Changing a nanobody against a Geomonas hemerythrin-like protein

The target was a hemerythrin-like domain-containing protein from Geomonas: MSVIEWNDSYAVGLPEIDEHHRHLLSLFDKTYQLFLEKKHRSELEEVIDELINYATYHFAVEERLMAEYRYPQRSAHQQLHASFIDRITTQQLDFYSGRTTLALELVVMLRDWILNHILEADRAFAVQIHACEPAPAEETESNQAVGVVITL

The starting nanobody, numbered sequentially along its chain, was: EVQLQASGGGFVQPGGSLRLSCAASGYIPGFYIMGWFRQAPGKEREFVSAISTSYRGTTYYADSVKGRFTISRDNSKNTVYLQMNSLRAEDTATYYCAPAYYFRGEIRPIDEQYWGQGTQVTVSS

Folding the sequences together gives this model.
Amino acid sequence: MSVIEWNDSYAVGLPEIDEHHRHLLSLFDKTYQLFLEKKHRSELEEVIDELINYATYHFAVEERLMAEYRYPQRSAHQQLHASFIDRITTQQLDFYSGRTTLALELVVMLRDWILNHILEADRAFAVQIHACEPAPAEETESNQAVGVVITL
Amino acid sequence: EVQLQASGGGFVQPGGSLRLSCAASGYIPGFYIMGWFRQAPGKEREFVSAISTSYRGTTYYADSVKGRFTISRDNSKNTVYLQMNSLRAEDTATYYCAPAYYFRGEIRPIDEQYWGQGTQVTVSS
């Protein structure tokens, strides 16, 4: 299985979202490399946890943007996010409990879902955003925790 | 809608202990890290501690609280706890709980809209 790298054709034209997508793909690549190198199981589990955690953060940002832009398909998009989380957490539990030895299936499922999500669902939203004004004034607020900034 | 309710603050002498609770009302799908943050008067909010709600249950601590504070969770109550021991005057702050994410060695809050009202901790002699 070849290593996946960012391709400019994956960009949806929203800089913050594109940054999230880049980071998700980099975490996937790290997961895949650790699997190929037969690293200790705990290192693989740690990166998979980091990937899933970042995905949930990314979904939260997207859903907030969809609310701000009153995106008509927001509810359907949220269901896609929820379905992914349900599927991946089930596979993660099977892997950690030893019911499957195939961490590769988990990694391939992550890759395929992230790419399909980027190329279809998130792109459809990005096209809508570029055609519309945001509903409320965009909020830019620094994260009040030291050294952390939250932006839309 | 999601609401996070922090409680358990109060007045305590230096060296004392308090236990904070963070209970989620409503459903918080997919959030894997719950964090504690604090804001002292005239200062910006800062990270205190966090715990992963995933199977691994990984814990994170700011250097200033390591060895004194212990974070834990009770999944049956959808609640995260912060046990604060050996309290110092500089721990005086309003404490907030919020969903968080890990990025390049740091724990960051996801979004300010999840910050509840917080709970006041005052450490004074």
């Amino acid at each position: 299985m070849s290593v996946i790298e960012w391709n400019d054709s994956y960009a949806v034209g929203l800089p913050e979202i594109d940054e999230h997508h880049r980071h998700l793909l980099s975490l996937f690549d790290k997961t895949y490399q650790l699997f190929l190198e037969k690293k200790h199981r705990s290192e693989l589990e740690e990166v998979i946890d980091e990937l899933i955690n970042y995905a949930t953060y990314h979904f939260a940002v997207e859903e907030r943007l969809m609310a701000e832009y009153r995106y008509p398909q927001r509810s359907a998009h949220q269901q896609l996010h929820a379905s992914f989380i349900d599927r991946i957490t089930t596979q993660q539990l099977d892997f950690y409990s030893g019911r499957t030895t195939l961490a590769l299936e988990l990694v391939v499922m992550l890759r395929d879902w992230i790419l399909n999500h980027i190329l279809e669902a998130d792109r459809a939203f990005a096209v809508q955003i570029h055609a519309c004004e945001p509903a409320p004034a965009e909020e830019t607020e620094s994260n009040q925790a030291v050294g952390v900034v939250i932006t839309l | 809608e999601v609401q996070l309710q922090a409680s358990g603050g109060g007045f305590v002498q230096p060296g004392g202990s308090l236990r904070l609770s963070c209970a989620a009302s409503g459903y918080i799908p997919g959030f894997y890290i719950m964090g504690w943050f604090r804001q002292a008067p005239g200062k910006e909010r800062e990270f205190v501690s966090a715990i992963s709600t995933s199977y691994r249950g990984t814990t994170y601590y700011a250097d200033s609280v390591k060895g004194r504070f212990t974070i834990s969770r009770d999944n049956s109550k959808n609640t995260v706890y912060l046990q604060m021991n050996s309290l110092r005057a500089e721990d005086t702050a309003t404490y907030y709980c919020a969903p968080a994410y890990y990025f390049r060695g740091e724990i960051r809050p996801i979004d300010e809209q999840y910050w509840g009202q917080g709970t006041q901790v005052t450490v004074s002699s």

Every structure and binding effect described here was predicted by computation, and none was measured.

1. Engineered into the starting nanobody, the change of Tyr55 to Pro in CDR2 tightened predicted binding. The tyrosine had rested against Leu93 and Tyr96 on a target helix, and proline kept both contacts while adding the target's Gln92. Its compact ring may have fitted that surface more closely, or it may have steadied the loop. This candidate became the template, the design on which further changes were made.

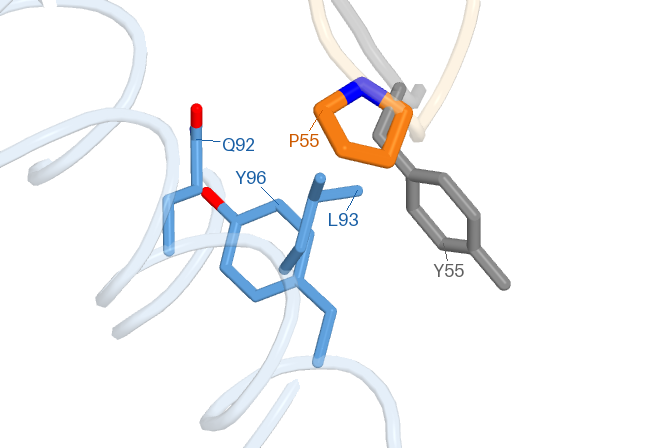
Tyr55 to Pro, with the old side chain in gray, the new one in orange, and the target's Gln92, Leu93 and Tyr96 in blue. In every panel, a dashed line is a polar contact in that particular model; the text counts only contacts that most of the models share.

2. Phe31 to Tyr and Tyr32 to Ser in CDR1, with Arg56 to Trp in CDR2, were expected to weaken binding greatly. Arg56 had formed salt bridges with the target's Glu45 and Asp49; tryptophan lay against both but could not pair with their charges. Tyr32 had hydrogen-bonded to the target's Asp49 and Gln92, whereas serine bonded only to its Asn53. Tyr31 just grazed the target's Thr56. Losing the salt bridges was a plausible cause, though the changes were not separated. The template stayed.

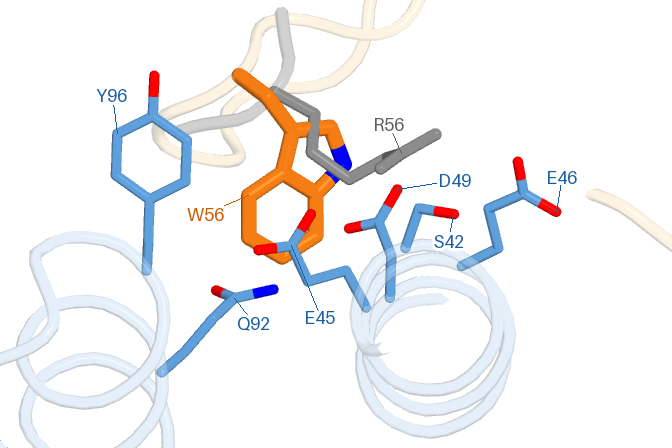
Arg56 to Trp, among target residues including Glu45, Glu46, Asp49 and Tyr96.

3. Ser54 to Arg in CDR2, with Tyr102 to Met and Tyr114 to Trp in CDR3: a probable large impairment. Arginine replaced serine's hydrogen bond to the target's Asp49 with a salt bridge, but the binder shifted, and its Tyr32 lost its own bond to that aspartate. Met102 still touched the target's Glu50, yet lacked the backbone hydrogen bond that Tyr102 had made to its Asn53. Position 114 had no stable contact either way. The new charge pair apparently could not repay these losses, and the candidate was dropped.

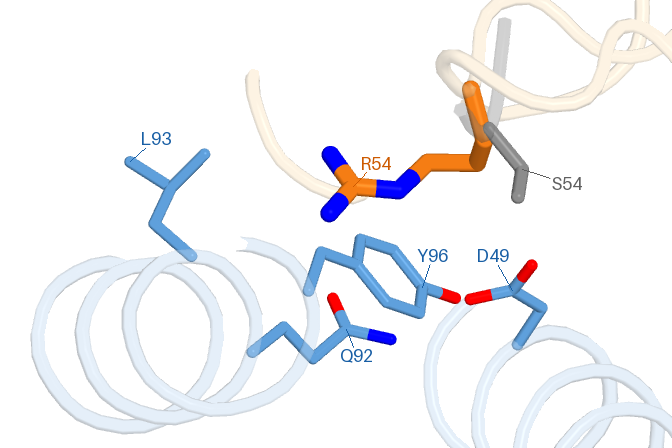
Ser54 to Arg near the target's Asp49 and Tyr96, with the old binder laid onto the new pose.

4. According to the prediction, Ser54 to Thr and Pro55 to Tyr in CDR2, with Ala100 to Tyr in CDR3, likely diminished binding severely. In the template, Ser54 had hydrogen-bonded to the target's Asp49, and the backbone of Ala100 to its Asn53. This candidate could not be placed reliably on the target, so its contacts were unknown. It undid the favorable proline, and the larger side chains at 54 and 100 may have crowded those bonds. None of the changes was kept.

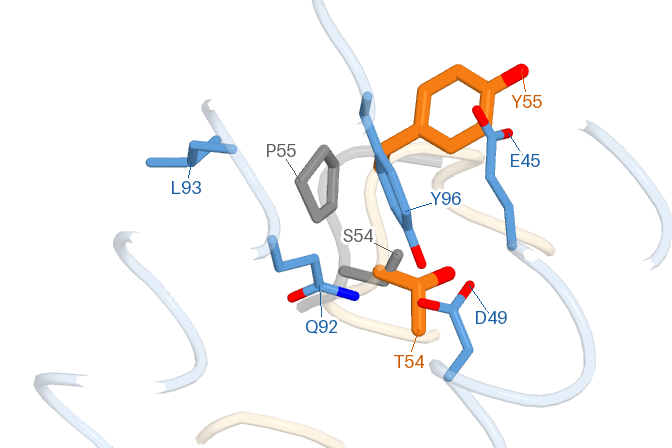
Pro55 to Tyr and Ser54 to Thr, laid onto the template's pose near the target's Asp49, Gln92, Leu93 and Tyr96.

5. Next came Phe103 to Val in CDR3, and predicted affinity worsened sharply. The phenyl ring had sat against the target's His23 and Tyr54, while valine met its Tyr57 instead. The binder moved, parting its Ile33 and Ala100 from the target's Asn53, and its Tyr102 from the target's Glu50. Because this change came alone, it suggested that the ring held much of the interface in register. The template kept Phe103.

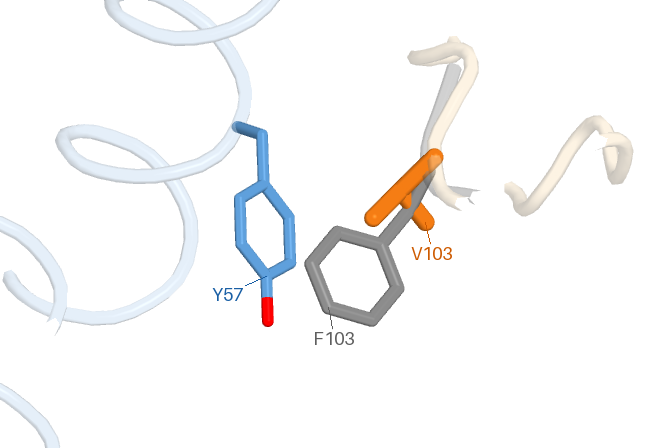
Phe103 to Val beside the target's Tyr57, with the old binder laid onto the new pose.

6. The complex with a binder bearing Phe103 to Ile was likely far looser than with the template. Isoleucine lost the target's His23 and Tyr54 and only brushed its Asn53. The binder shifted again, and its Ile33 and Ala100 again lost their hold on that asparagine. Since isoleucine is larger than valine and strongly hydrophobic, the site seemed to need the reach or flat face of a ring as well. The template was unchanged.

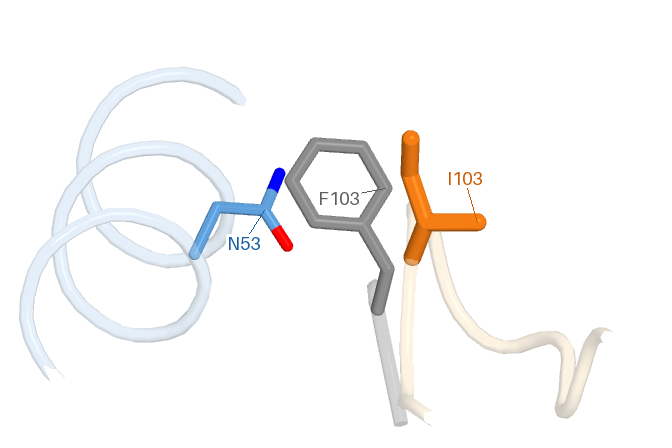
Phe103 to Ile beside the target's Asn53, with the old binder laid onto the new pose.

7. Built into the template, Tyr32 to Val in CDR1 roughly preserved predicted binding. Valine gave up the hydrogen bonds to the target's Asp49 and Gln92 and only skimmed its Asn53 and Thr56. As the binder resettled, however, its Phe31 gained contacts with the target's Ile52 and Thr89 and a backbone hydrogen bond to its Asn53. The neighboring residue may thus have made up the loss. With no clear gain, the change was not carried forward.

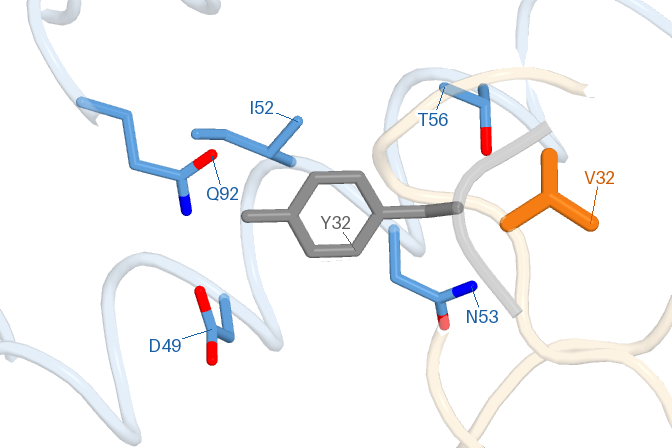
Tyr32 to Val, with the target's Asp49, Ile52, Asn53, Thr56 and Gln92.

8. Gly30 to Ala in CDR1, with Tyr101 to Ser and Asp111 to Arg in CDR3, was expected to weaken binding greatly. The backbone of Gly30 had bonded to the target's Thr56, Tyr101 had lain against its Tyr54 and Tyr57, and Asp111 had formed a salt bridge with its Arg64. No dependable arrangement emerged for the candidate. Removing an aromatic ring and setting a positive charge opposite an arginine were both plausible liabilities, but neither was isolated. The template stood.

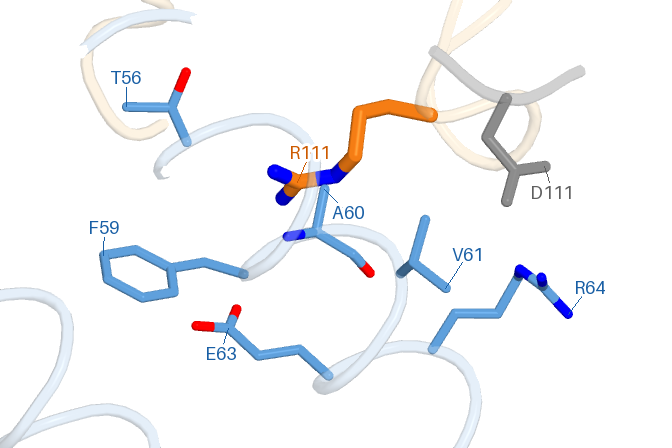
Asp111 to Arg, laid onto the template's pose near the target's Ala60, Glu63 and Arg64.

9. Tyr102 to Trp, Phe103 to Asn and Tyr114 to Phe, all in CDR3: a probable impairment. Trp102 retained both the contact with the target's Glu50 and the backbone bond to its Asn53, and position 114 still had no lasting contact. The small, polar Asn103 lost the target's Tyr54 and scarcely reached its His23. That made position 103 the likeliest cause, in line with the valine and isoleucine results. The candidate was set aside.

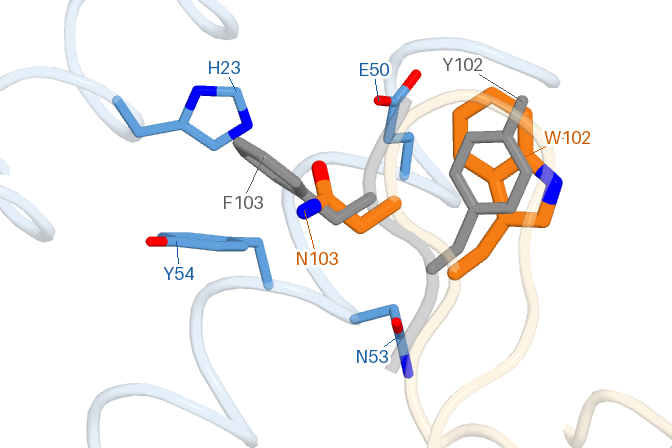
Tyr102 to Trp and Phe103 to Asn, with the target's His23, Glu50, Asn53 and Tyr54.

10. From what the model said, Tyr27 to Trp and Tyr32 to Trp in CDR1, with Asp111 to His in CDR3, likely enhanced binding. Histidine replaced the salt bridge to the target's Arg64 with a hydrogen bond and close packing, as its flat, polar ring allows. In a shifted pose, Trp32 lost the tyrosine's hydrogen bonds and only grazed the target's Asn53 and Thr56, while position 27 had no steady partner before or after. The contacts did not clearly explain the gain, and no single change could be credited. All three joined Pro55 in the new template.

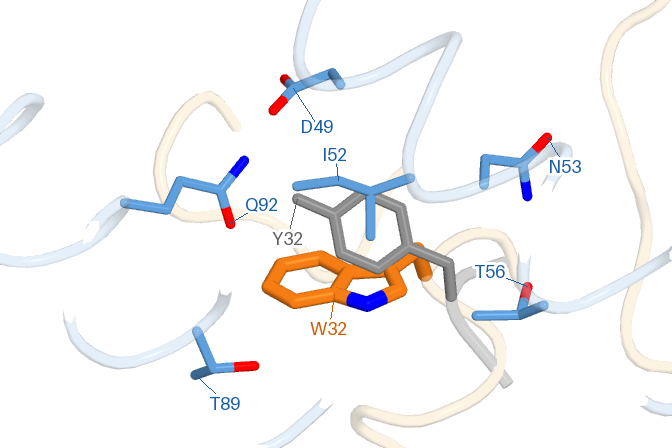
Tyr32 to Trp, among target residues including Asp49, Asn53, Thr56 and Gln92.

11. The next candidate carried Gly30 to Thr in CDR1, Ser52 to Asp in CDR2 and Tyr101 to Asn in CDR3, and computed affinity fell steeply. Gly30 had lightly touched the target, Ser52 had made no stable contact, and Tyr101 had rested on the target's Tyr54 and Tyr57. The new complex was too uncertain to read. As in candidate 8, Gly30 and Tyr101 were replaced together, so either could have mattered, as could an added negative charge in a loop facing acidic residues. The template was retained.

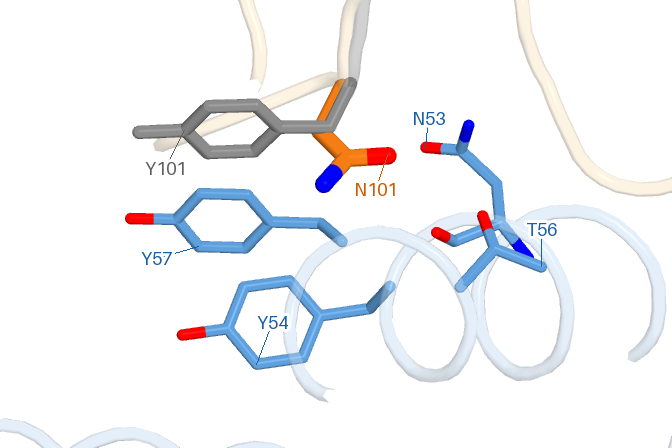
Tyr101 to Asn, laid onto the template's pose near the target's Asn53, Tyr54, Thr56 and Tyr57.

12. With Ile33 to Val in CDR1, Ser54 to Glu in CDR2 and His111 to Trp in CDR3, the complex was likely much looser than with the template. The original residues had engaged the target's Asn53, Asp49 and Arg64, respectively, and no trustworthy pose showed what their replacements did. Glutamate may have been repelled by that aspartate, and tryptophan may have been too bulky to take over histidine's role. These changes were discarded.

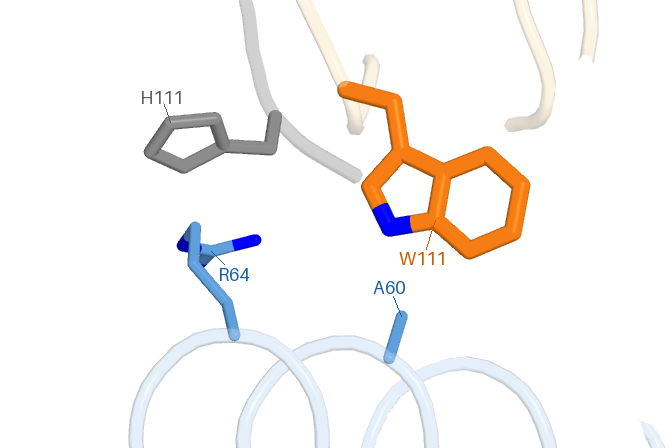
His111 to Trp, laid onto the template's pose near the target's Ala60 and Arg64.

13. Introduced alone, Trp27 to Val in CDR1 left predicted binding about where it was. Neither side chain held a steady contact with the target, although the binder moved and its Arg56 gained a backbone hydrogen bond to the target's Tyr96. This suggested that the gain in candidate 10 had not required tryptophan at position 27. The template kept Trp27.

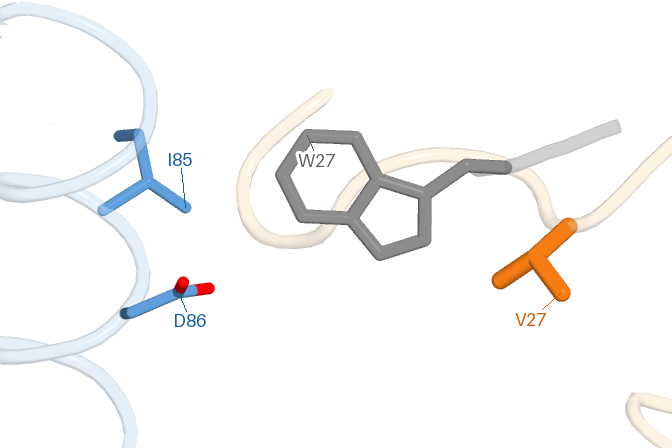
Trp27 to Val, with the target's Ile85 and Asp86.

14. Phe31 to Tyr in CDR1 was expected to leave binding much as it was. Phe31 had offered only a backbone hydrogen bond to the target's Asn53. Tyrosine kept it, added bonds to the target's Thr56 and Gln92, and nestled against its Asp49, Ile52 and Thr89. The binder shifted, bringing its Ile28 and Pro29 into contact but breaking the bond between its Ala100 and the target's Asn53. Gains in CDR1 may have been offset in CDR3, so a richer set of contacts did not make a better candidate. Phe31 stayed.

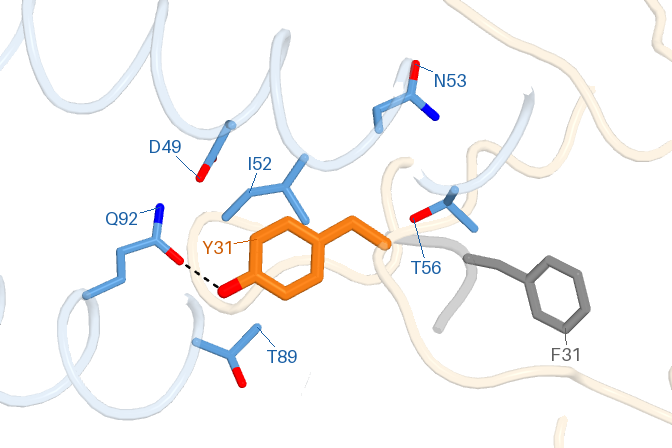
Phe31 to Tyr, with the target's Asp49, Ile52, Asn53, Thr56, Thr89 and Gln92.

15. Ile33 to Phe in CDR1, with Phe103 to Leu and Tyr114 to Asp in CDR3: a probable impairment. Phe33 met the target's Asn53 as isoleucine had, and position 114 remained without a steady partner. Leu103 kept the target's His23 but lost its Tyr54. That loss was shared by every replacement of Phe103, making it a reasonable suspect, though the other changes may have contributed. The template remained.

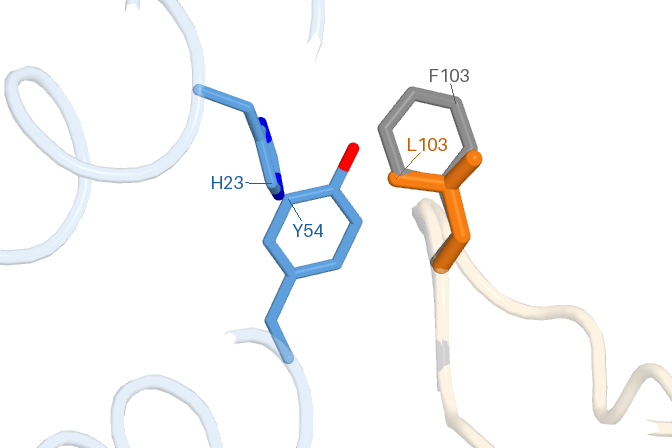
Phe103 to Leu, with the target's His23 and Tyr54.

The best design overall was candidate 10, which carried Tyr27 to Trp, Tyr32 to Trp, Tyr55 to Pro and Asp111 to His. Its interface was modelled with confidence, and it was predicted to bind far better than the starting nanobody. Its sequence was: EVQLQASGGGFVQPGGSLRLSCAASGWIPGFWIMGWFRQAPGKEREFVSAISTSPRGTTYYADSVKGRFTISRDNSKNTVYLQMNSLRAEDTATYYCAPAYYFRGEIRPIHEQYWGQGTQVTVSS

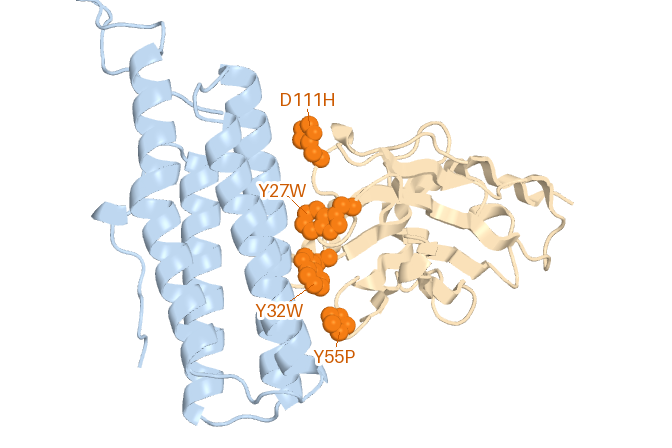
The whole final complex, with the target in pale blue, the binder in pale orange and the side chains that differ from the start as orange spheres.

Taken together, the predictions favored a binder that laid aromatic CDR3 side chains on the target's helices. The clearest case was Phe103 against the target's His23 and Tyr54. Tyr101 against the target's Tyr54 and Tyr57 also seemed valuable, though it was changed only in combinations. The target's Asn53 was held by the binder's Ile33 and by backbone hydrogen bonds from its positions 31, 100 and 102.

In CDR2, the predictions favored proline at 55 against the target's Leu93 and Tyr96, the only gain traced to a single change. With less certainty, they favored a small hydrogen-bonding serine at 54 and a positive arginine at 56 facing the target's acidic patch of Glu45 and Asp49. In CDR3, histidine at 111 appeared to suit the target's Arg64. Binder positions 27, 31 and 32 each tolerated a substitution.

The predictions argued most directly against smaller, nonaromatic residues at 103. They also disfavored combinations that enlarged Ser54, replaced Gly30 and Tyr101, removed the charge at 56 or brought like charges together. New contacts counted for little when they came at the expense of the backbone bonds to the target's Asn53.